The target is a helix-turn-helix domain from Megamonas, possibly one part of a larger protein. Its binding site spans helices and adjoining loops, with hydrophobic side chains lying beside charged and polar ones.

Target sequence: MQIEENEYILNYLTETFGIIRNYIEQQSEENKTLKNIINNTNKEVLKRVSPLGLVSASDAALLLGVKSKNTIYSLMDQHILPEVNINSLRMIHIDDIKELIKKQRGISKNDKRDK

The binder is a nanobody (VHH) that starts as: QVQLVESGGGLVQAGGSLRLSCAASGSISNIYLLGWYRQAPGKQREVVATSRTSGRPYYADSVKGRFTISRDNDKNTVDLQMNNLKPEDTADYYCRAVLMIGLLSFLSYWGQGTQVTVSS

Folding the sequences together gives this model.
């Protein structure tokens, strides 16, 4: 009887569903772990701020809560986030990151009715 | 919706001065950055100077000490004072407004440009 293809498809779907479920459960646990890592990472980034007050694009991404330093490079390329070039390194002054965060909070406050 | 209108371009001798002005209108309360860009014939558009709502202005290395960007919040204008002009400053000059529309989310508006020609 030719039901081999149906058994293959059913086994494939069963295995795929298990993989998807495990991925979802792993993402939930990673989210809890990520919150702890983000908190500790912010403290470590602040310790690494140079005497000139400069941070890397990777550290700026961590401070601003974005997944990719490419977002930071895009803001620099658009001249929205000022860059400081040290040799071949594209750095950001920590005060410019703080100003961006402050402006974000101001927009959120203005958009919400505070009555 | 932001509308930008540039003025002040023209022909000037090398060593001379011009003042460009950009008037912003429309939904301007969320403007994060106003800036000037330029494009010479056969070249890519490049930044000249930017003014954020706070912090220091930015200047391209080629114009530092010669150009000054300033912002007038009462008139909703951003001006570019250009001193000691050189033939290499010849370009179309464009005003840009960058609005912050969300978390690290920005939208840009551009003016139509004003021509600056510096003769030797």
């Amino acid at each position: 009887m030719q039901i081999e293809e149906n058994e293959y498809i059913l086994n494939y779907l069963t295995e795929t569903f298990g993989i998807i479920r495990n991925y979802i459960e792993q993402q939930s646990e990673e989210n809890k772990t990520l919150k702890n890592i983000i908190n500790n990472t912010n403290k470590e980034v602040l310790k690494r701020v140079s005497p000139l007050g400069l941070v890397s694009a990777s550290d700026a991404a961590l401070l601003l809560g974005v997944k990719s330093k490419n977002t930071i490079y895009s803001l620099m390329d658009q001249h929205i986030l000022p860059e400081v070039n040290i040799n071949s390194l594209r750095m950001i002054h920590i005060d410019d990151i703080k100003e961006l965060i402050k402006k974000q909070r101001g927009i959120s406050k203005n958009d919400k009715r505070d009555k | 919706q932001v509308q930008l209108v540039e003025s002040g371009g023209g022909l000037v001798q090398a060593g001379g001065s011009l003042r460009l002005s950009c008037a912003a209108s429309g939904s301007i309360s969320n403007i994060y950055l106003l800036g000037w860009y330029r494009q010479a014939p056969g070249k890519q558009r490049e930044v000249v100077a930017t003014s954020r709502t706070s912090g220091r202005p930015y200047y391209a290395d080629s114009v530092k000490g010669r150009f000054t960007i300033s912002r007038d919040n009462d008139k909703n204008t951003v001006d570019l004072q250009m001193n000691n002009l050189k033939p290499e400053d010849t370009a179309d000059y464009y005003c840009r407004a960058v609005l912050m529309i969300g978390l690290l989310s920005f939208l840009s508006y551009w003016g139509q440009g004003t021509q600056v020609t510096v003769s030797s």

Every structure and binding effect described here is a computational prediction, not a measurement. Residues are numbered sequentially along each chain, with no antibody numbering scheme. Each mutant is made from, and compared with, the best design so far, called the parent.

At the start, the binder's Tyr32 in CDR1 lies against target Ile80, Leu100 and Lys103, while Arg52 in CDR2 forms a salt bridge with target Asp96. CDR3 lays hydrophobic side chains across the site and hydrogen-bonds to target Gln104 through its backbone.

## Mutant 1: I31E+Y32M+R52V+V98M

Compared with the parent, I31E+Y32M+R52V+V98M produces far looser predicted binding. It removes the binder's Tyr32 ring and Arg52 salt bridge, alters Val98 where it meets target Ile80, and puts a charge on the peripheral Ile31. No reliable pose emerges, and the loss cannot be assigned to any one mutation.

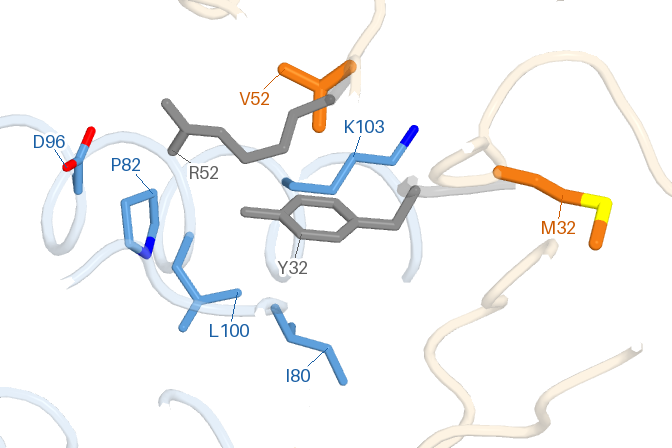
R52V and Y32M are laid onto the parent's pose near target Ile80, Asp96 and Leu100, with old side chains gray, new ones orange and target residues blue. Here and below, any dashes link polar atoms that lie close in one sampled model; only those that persist from model to model count as bonds in the text.

## Mutant 2: L104Q

L104Q is predicted to impair binding. In the parent, Leu104 of CDR3 rests against target Leu100, and its backbone hydrogen-bonds to target Gln104. The mutant cannot be placed with confidence. Since glutamine offers the same backbone, the likelier cause is a polar amide replacing a hydrophobic contact.

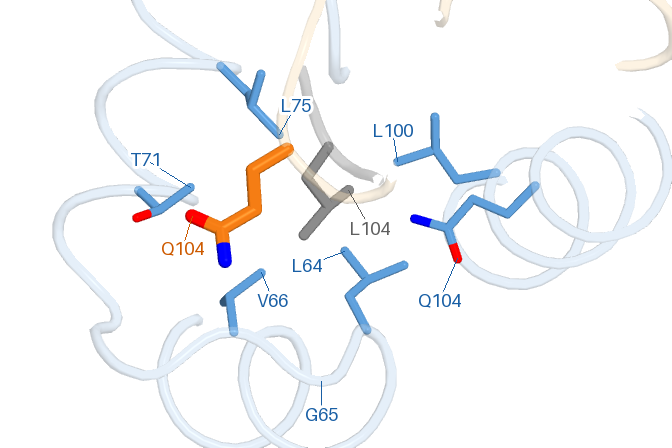
L104Q is shown with target Val66, Leu75, Leu100 and Gln104.

## Mutant 3: Y32N+S54P+Y58F

For Y32N+S54P+Y58F, the prediction is a large loss in affinity. The binder's Ser54 and Tyr58 only graze the target, whereas Tyr32 touches three of its residues. Shrinking that ring to asparagine is a plausible cause, but proline could also distort CDR2, and there is no dependable pose to consult.

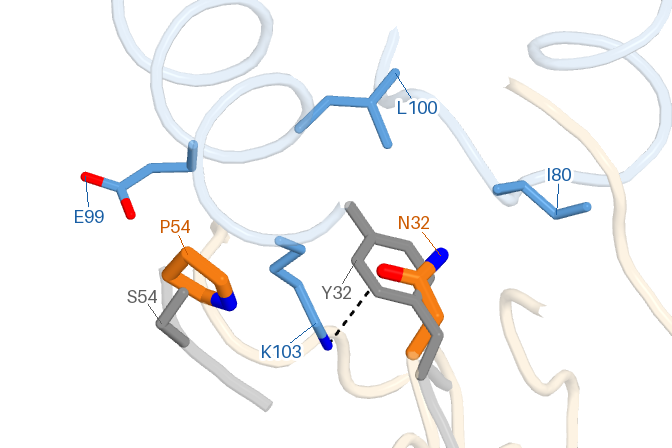
Y32N and S54P are shown with target Ile80, Glu99, Leu100 and Lys103.

## Mutant 4: L103F

With L103F, predicted affinity improves over the parent. Leu103 in CDR3 leans only on target Gln104; phenylalanine keeps that contact and also reaches target Val66. The larger ring probably buries more hydrophobic surface on this target loop. This mutant becomes the parent.

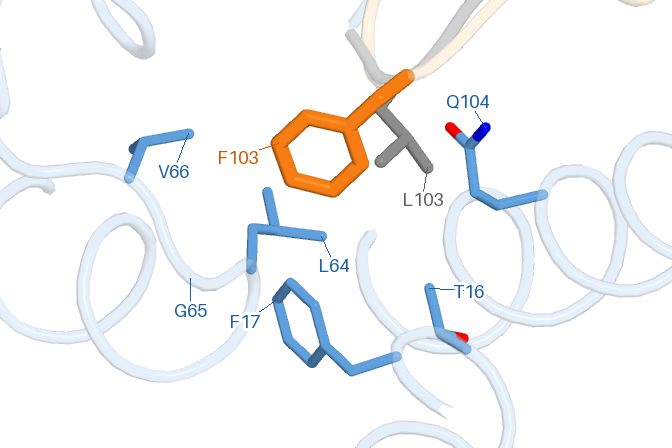
L103F is shown with target Leu64, Val66 and Gln104.

## Mutant 5: N30R

Carrying N30R, the binder is expected to bind much like the parent. Asn30 in CDR1 hardly reaches the target, while arginine lies against target Ile107 and forms a salt bridge with Asp111. Exposed ion pairs often repay little more than the cost of shedding water, which may apply here. The parent is unchanged.

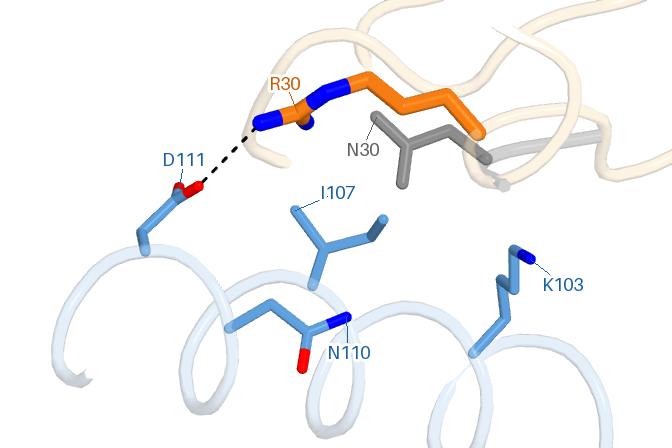
N30R is shown with target Lys103, Ile107 and Asp111.

## Mutant 6: M100S

M100S produces looser predicted binding than the parent. Met100 in CDR3 stretches along target Lys103, Gln104 and Ile107. Serine still touches the lysine and hydrogen-bonds to the glutamine, but loses the isoleucine. The binder's Gly102 also gives up its backbone bond to target Gln104, although Leu104 gains contact there. The new interactions apparently cannot replace a long nonpolar side chain.

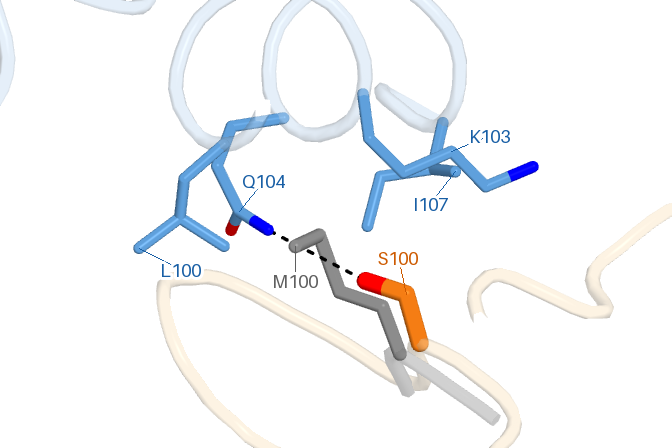
M100S is shown with target Lys103, Gln104 and Ile107.

## Mutant 7: Y32R+M100Q+L104N

Y32R+M100Q+L104N is predicted to impair binding severely. Three binder side chains that cover the target helix from Leu100 to Ile107 become charged or more polar, and no convincing pose remains. This fits the earlier losses at binder positions 100 and 104, though each mutation's share is unknown.

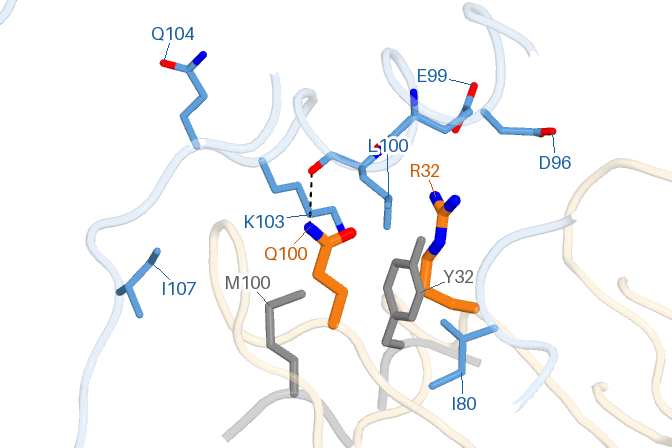
Y32R and M100Q are shown with target Ile80, Leu100, Lys103 and Ile107.

## Mutant 8: G102T

The prediction for G102T is a loss in affinity. Gly102 in CDR3 hydrogen-bonds through its backbone to target Gln104, whereas threonine makes no lasting contact. Glycine allows backbone angles that a beta-branched residue resists, so the loop may need it to present this bond.

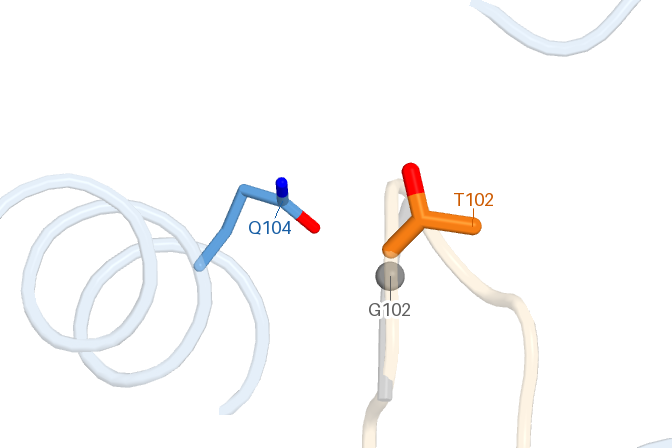
G102T is shown with target Gln104.

## Mutant 9: L33F+S54P+F103L+F106I

With L33F+S54P+F103L+F106I, computed affinity falls far below the parent's. CDR3 loses two rings: Phe103, which reaches target Val66, and Phe106, which covers target Leu75, Ile80 and Leu100. Proline removes the hydroxyl and backbone NH of binder Ser54, now a hydrogen-bond partner of target Glu99, and the marginal Leu33 grows bulkier. The mutant has no reliable pose, and these effects cannot be separated.

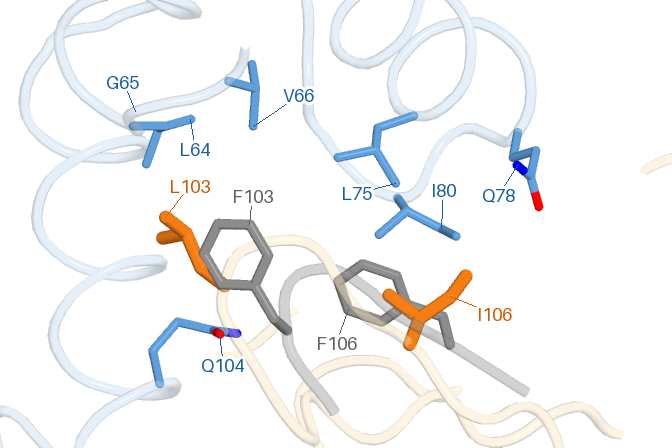
F103L and F106I are shown with target Val66, Leu75, Ile80 and Gln104.

## Mutant 10: N30R+Y32W+S54T+G55R

Compared with the parent, N30R+Y32W+S54T+G55R produces tighter predicted binding. In CDR2, Gly55 scarcely meets the target, but arginine lies against target His93 and forms salt bridges with Asp95 and Asp96, matching an acidic patch with positive charge. The binder's Thr54 keeps serine's side-chain bond to target Glu99 but not its backbone bond.

In CDR1, Trp32 retains tyrosine's contacts with target Leu100 and Lys103, adds Glu99, and trades packing against Ile80 for a hydrogen bond to its backbone. Arg30 again pairs with target Asp111. Elsewhere, binder Tyr58 settles against target His79, and Phe106 leaves target Leu100.

N30R alone is neutral, so the gain probably depends on one or more of the other three. All four pass into the new parent.

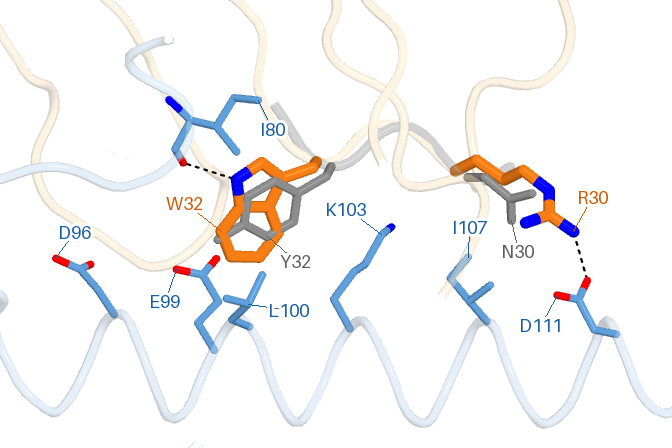
Y32W and N30R are shown with target Ile80, Glu99, Lys103, Ile107 and Asp111.

## Mutant 11: R55K+R96I+F103Y+F106K

R55K+R96I+F103Y+F106K is expected to weaken binding greatly. Lysine at binder position 106 brings a charge to hydrophobic target Leu75 and Ile80, and isoleucine cannot reproduce the bond from binder Arg96 to the backbone of target Gln78. Either could be costly, although the two milder substitutions may contribute too. No trustworthy pose is found.

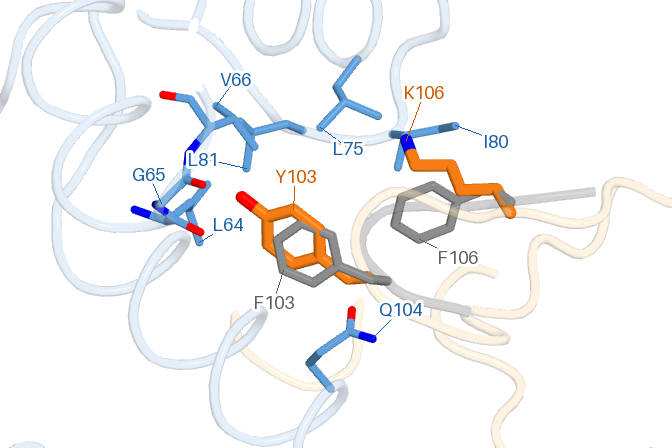
F103Y and F106K are laid onto the parent's pose near target Val66, Leu75, Ile80 and Gln104.

## Mutant 12: L33P+R52N+R55K+L104F

For L33P+R52N+R55K+L104F, the prediction is a large drop in affinity. The pose shifts and CDR2 loses its salt bridges: Asn52 only hydrogen-bonds to target Asp96, and Lys55 makes no steady contact. Binder residue 104 moves from target Leu100 and Gln104 to Leu64, Val66 and Leu75. Pro33 still touches target Ile80, but CDR1 loses its backbone bonds to target Lys103 and its contact with Leu100. New hydrogen bonds from binder Thr53 and Thr54 seem too little to offset the rearrangement.

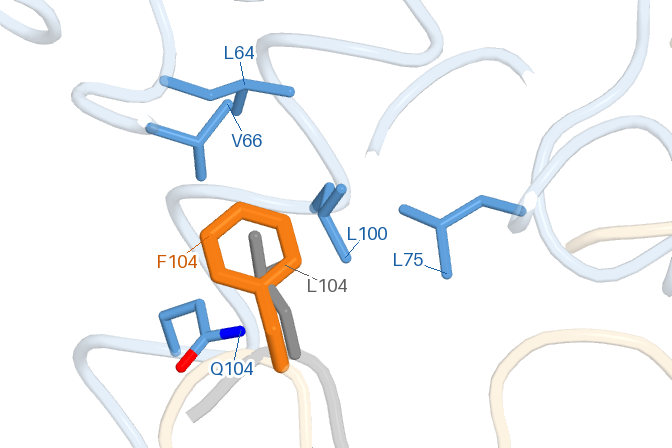
L104F is shown with target Leu64, Val66, Leu75 and Leu100.

## Mutant 13: Y58K

With Y58K, predicted affinity stays about level with the parent's. Tyr58 in CDR2 rests on target His79; lysine instead lies along target Pro82 and hydrogen-bonds to the backbone of Glu83. This looks like an even exchange along one target loop, and the parent stays as it is.

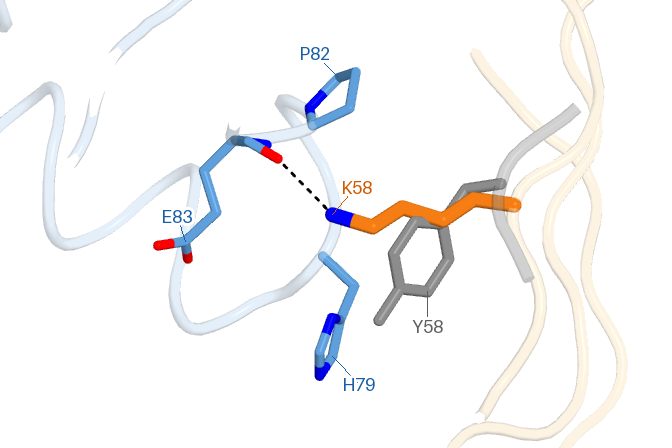
Y58K is shown with target His79, Pro82 and Glu83.

## Mutant 14: I31A+T54L+F103Y+F106L

Carrying I31A+T54L+F103Y+F106L, the binder is predicted to bind far worse than the parent. Leucine cannot make the side-chain bond from binder Thr54 to target Glu99. Both CDR3 phenylalanines also change, as does Ile31, whose backbone bonds to target Lys103. With no confident placement, the cause remains unresolved.

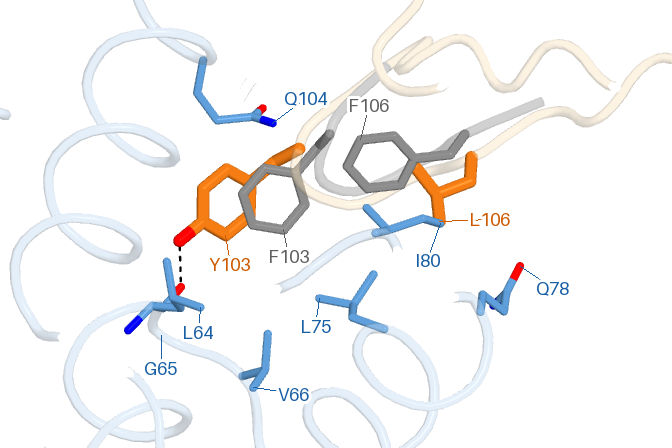
F103Y and F106L are shown with target Val66, Leu75, Ile80 and Gln104.

## Mutant 15: F106Y

F106Y produces looser modelled binding than the parent. Tyrosine keeps the ring's contacts with target Leu75 and Ile80, yet the binder's Met100 and Phe103 both lose touch with target Gln104. Accommodating a hydroxyl at this nonpolar patch may nudge the rest of CDR3 out of place.

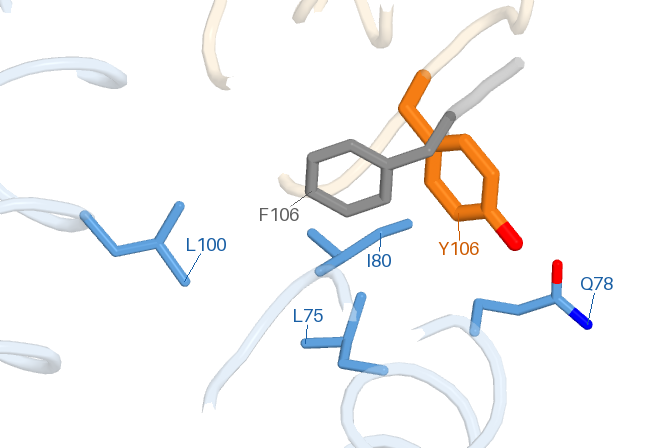
F106Y is shown with target Leu75, Gln78, Ile80 and Leu100.

## Mutant 16: S105R

S105R is predicted to make little difference to binding. Neither serine nor arginine holds a contact with the target, although the CDR3 residues on either side do. The side chain probably faces solvent. The mutation is not kept.

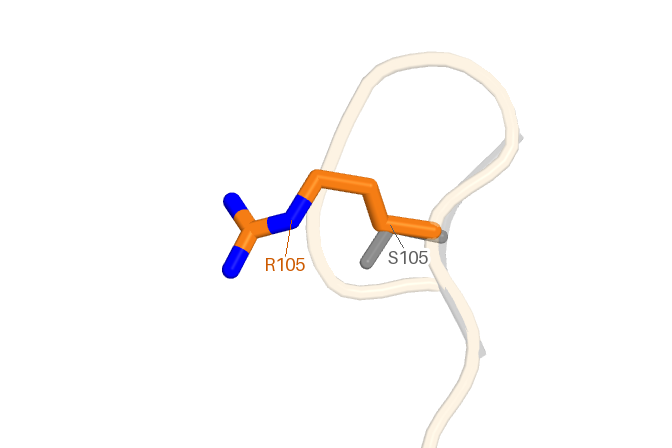
S105R is shown with no target residue close enough to draw.

## Mutant 17: R52G+R56P+Y58K

The prediction for R52G+R56P+Y58K is a gain in affinity. Glycine gives up binder Arg52's contact with target Pro82 and its salt bridges to Asp96 and Glu99, while binder position 56 makes no steady contact before or after. Lys58 exchanges target His79 for the backbone of Glu83. Nearby, binder Thr54 gains packing against target Glu99, and Arg55 keeps its bridge to target Asp96 but loses that to Asp95.

These contacts do not explain the gain. Y58K alone is neutral, so glycine, proline or both may favor a better CDR2 shape, or removing two arginines may ease charge crowding. All three mutations are carried forward.

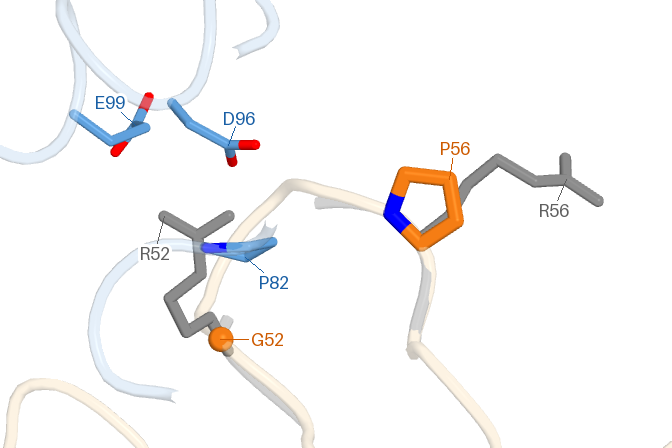
R52G and R56P are shown with target Pro82, Asp96 and Glu99.

## The resulting design

The best design is mutant 17, which combines N30R+Y32W+R52G+S54T+G55R+R56P+Y58K+L103F. It is predicted to bind far better than the starting nanobody, with moderate confidence in the modelled interface.

Final sequence: QVQLVESGGGLVQAGGSLRLSCAASGSISRIWLLGWYRQAPGKQREVVATSGTTRPPKYADSVKGRFTISRDNDKNTVDLQMNNLKPEDTADYYCRAVLMIGFLSFLSYWGQGTQVTVSS

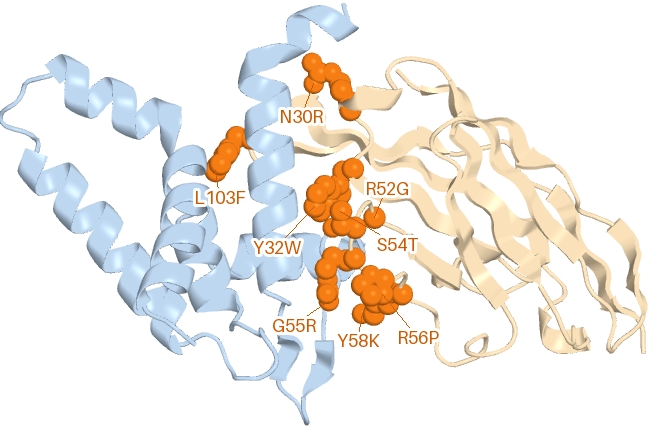
The final complex is shown with the target pale blue, the binder pale orange and side chains that differ from the start as orange spheres.

## What this target wants

The predictions favor a hydrophobic CDR3, and single mutations give the clearest evidence here. The binder does best with long, nonpolar Met100 along the target helix, aromatic Phe103 reaching target Val66, Leu104 against target Leu100, and Phe106 over target Leu75 and Ile80. Flexible Gly102 appears to preserve a backbone bond to target Gln104.

Around this core, the favored binder has a large aromatic at position 32, a hydroxyl at 54 for target Glu99, and arginine at 55 for the acidic patch around target Asp96. It also retains Arg96 for the backbone of target Gln78. These preferences come from combined mutations and are less certain. Extra polar contacts from binder positions 30 and 58 bring no predicted gain alone, and the Arg52 salt bridges are dispensable in the final CDR2.

The predictions argue against polar replacements at binder positions 100 and 104, a branched residue at 102, and even an added hydroxyl at 106. Every mutant that changes several of CDR3's contact residues together is predicted to bind far worse.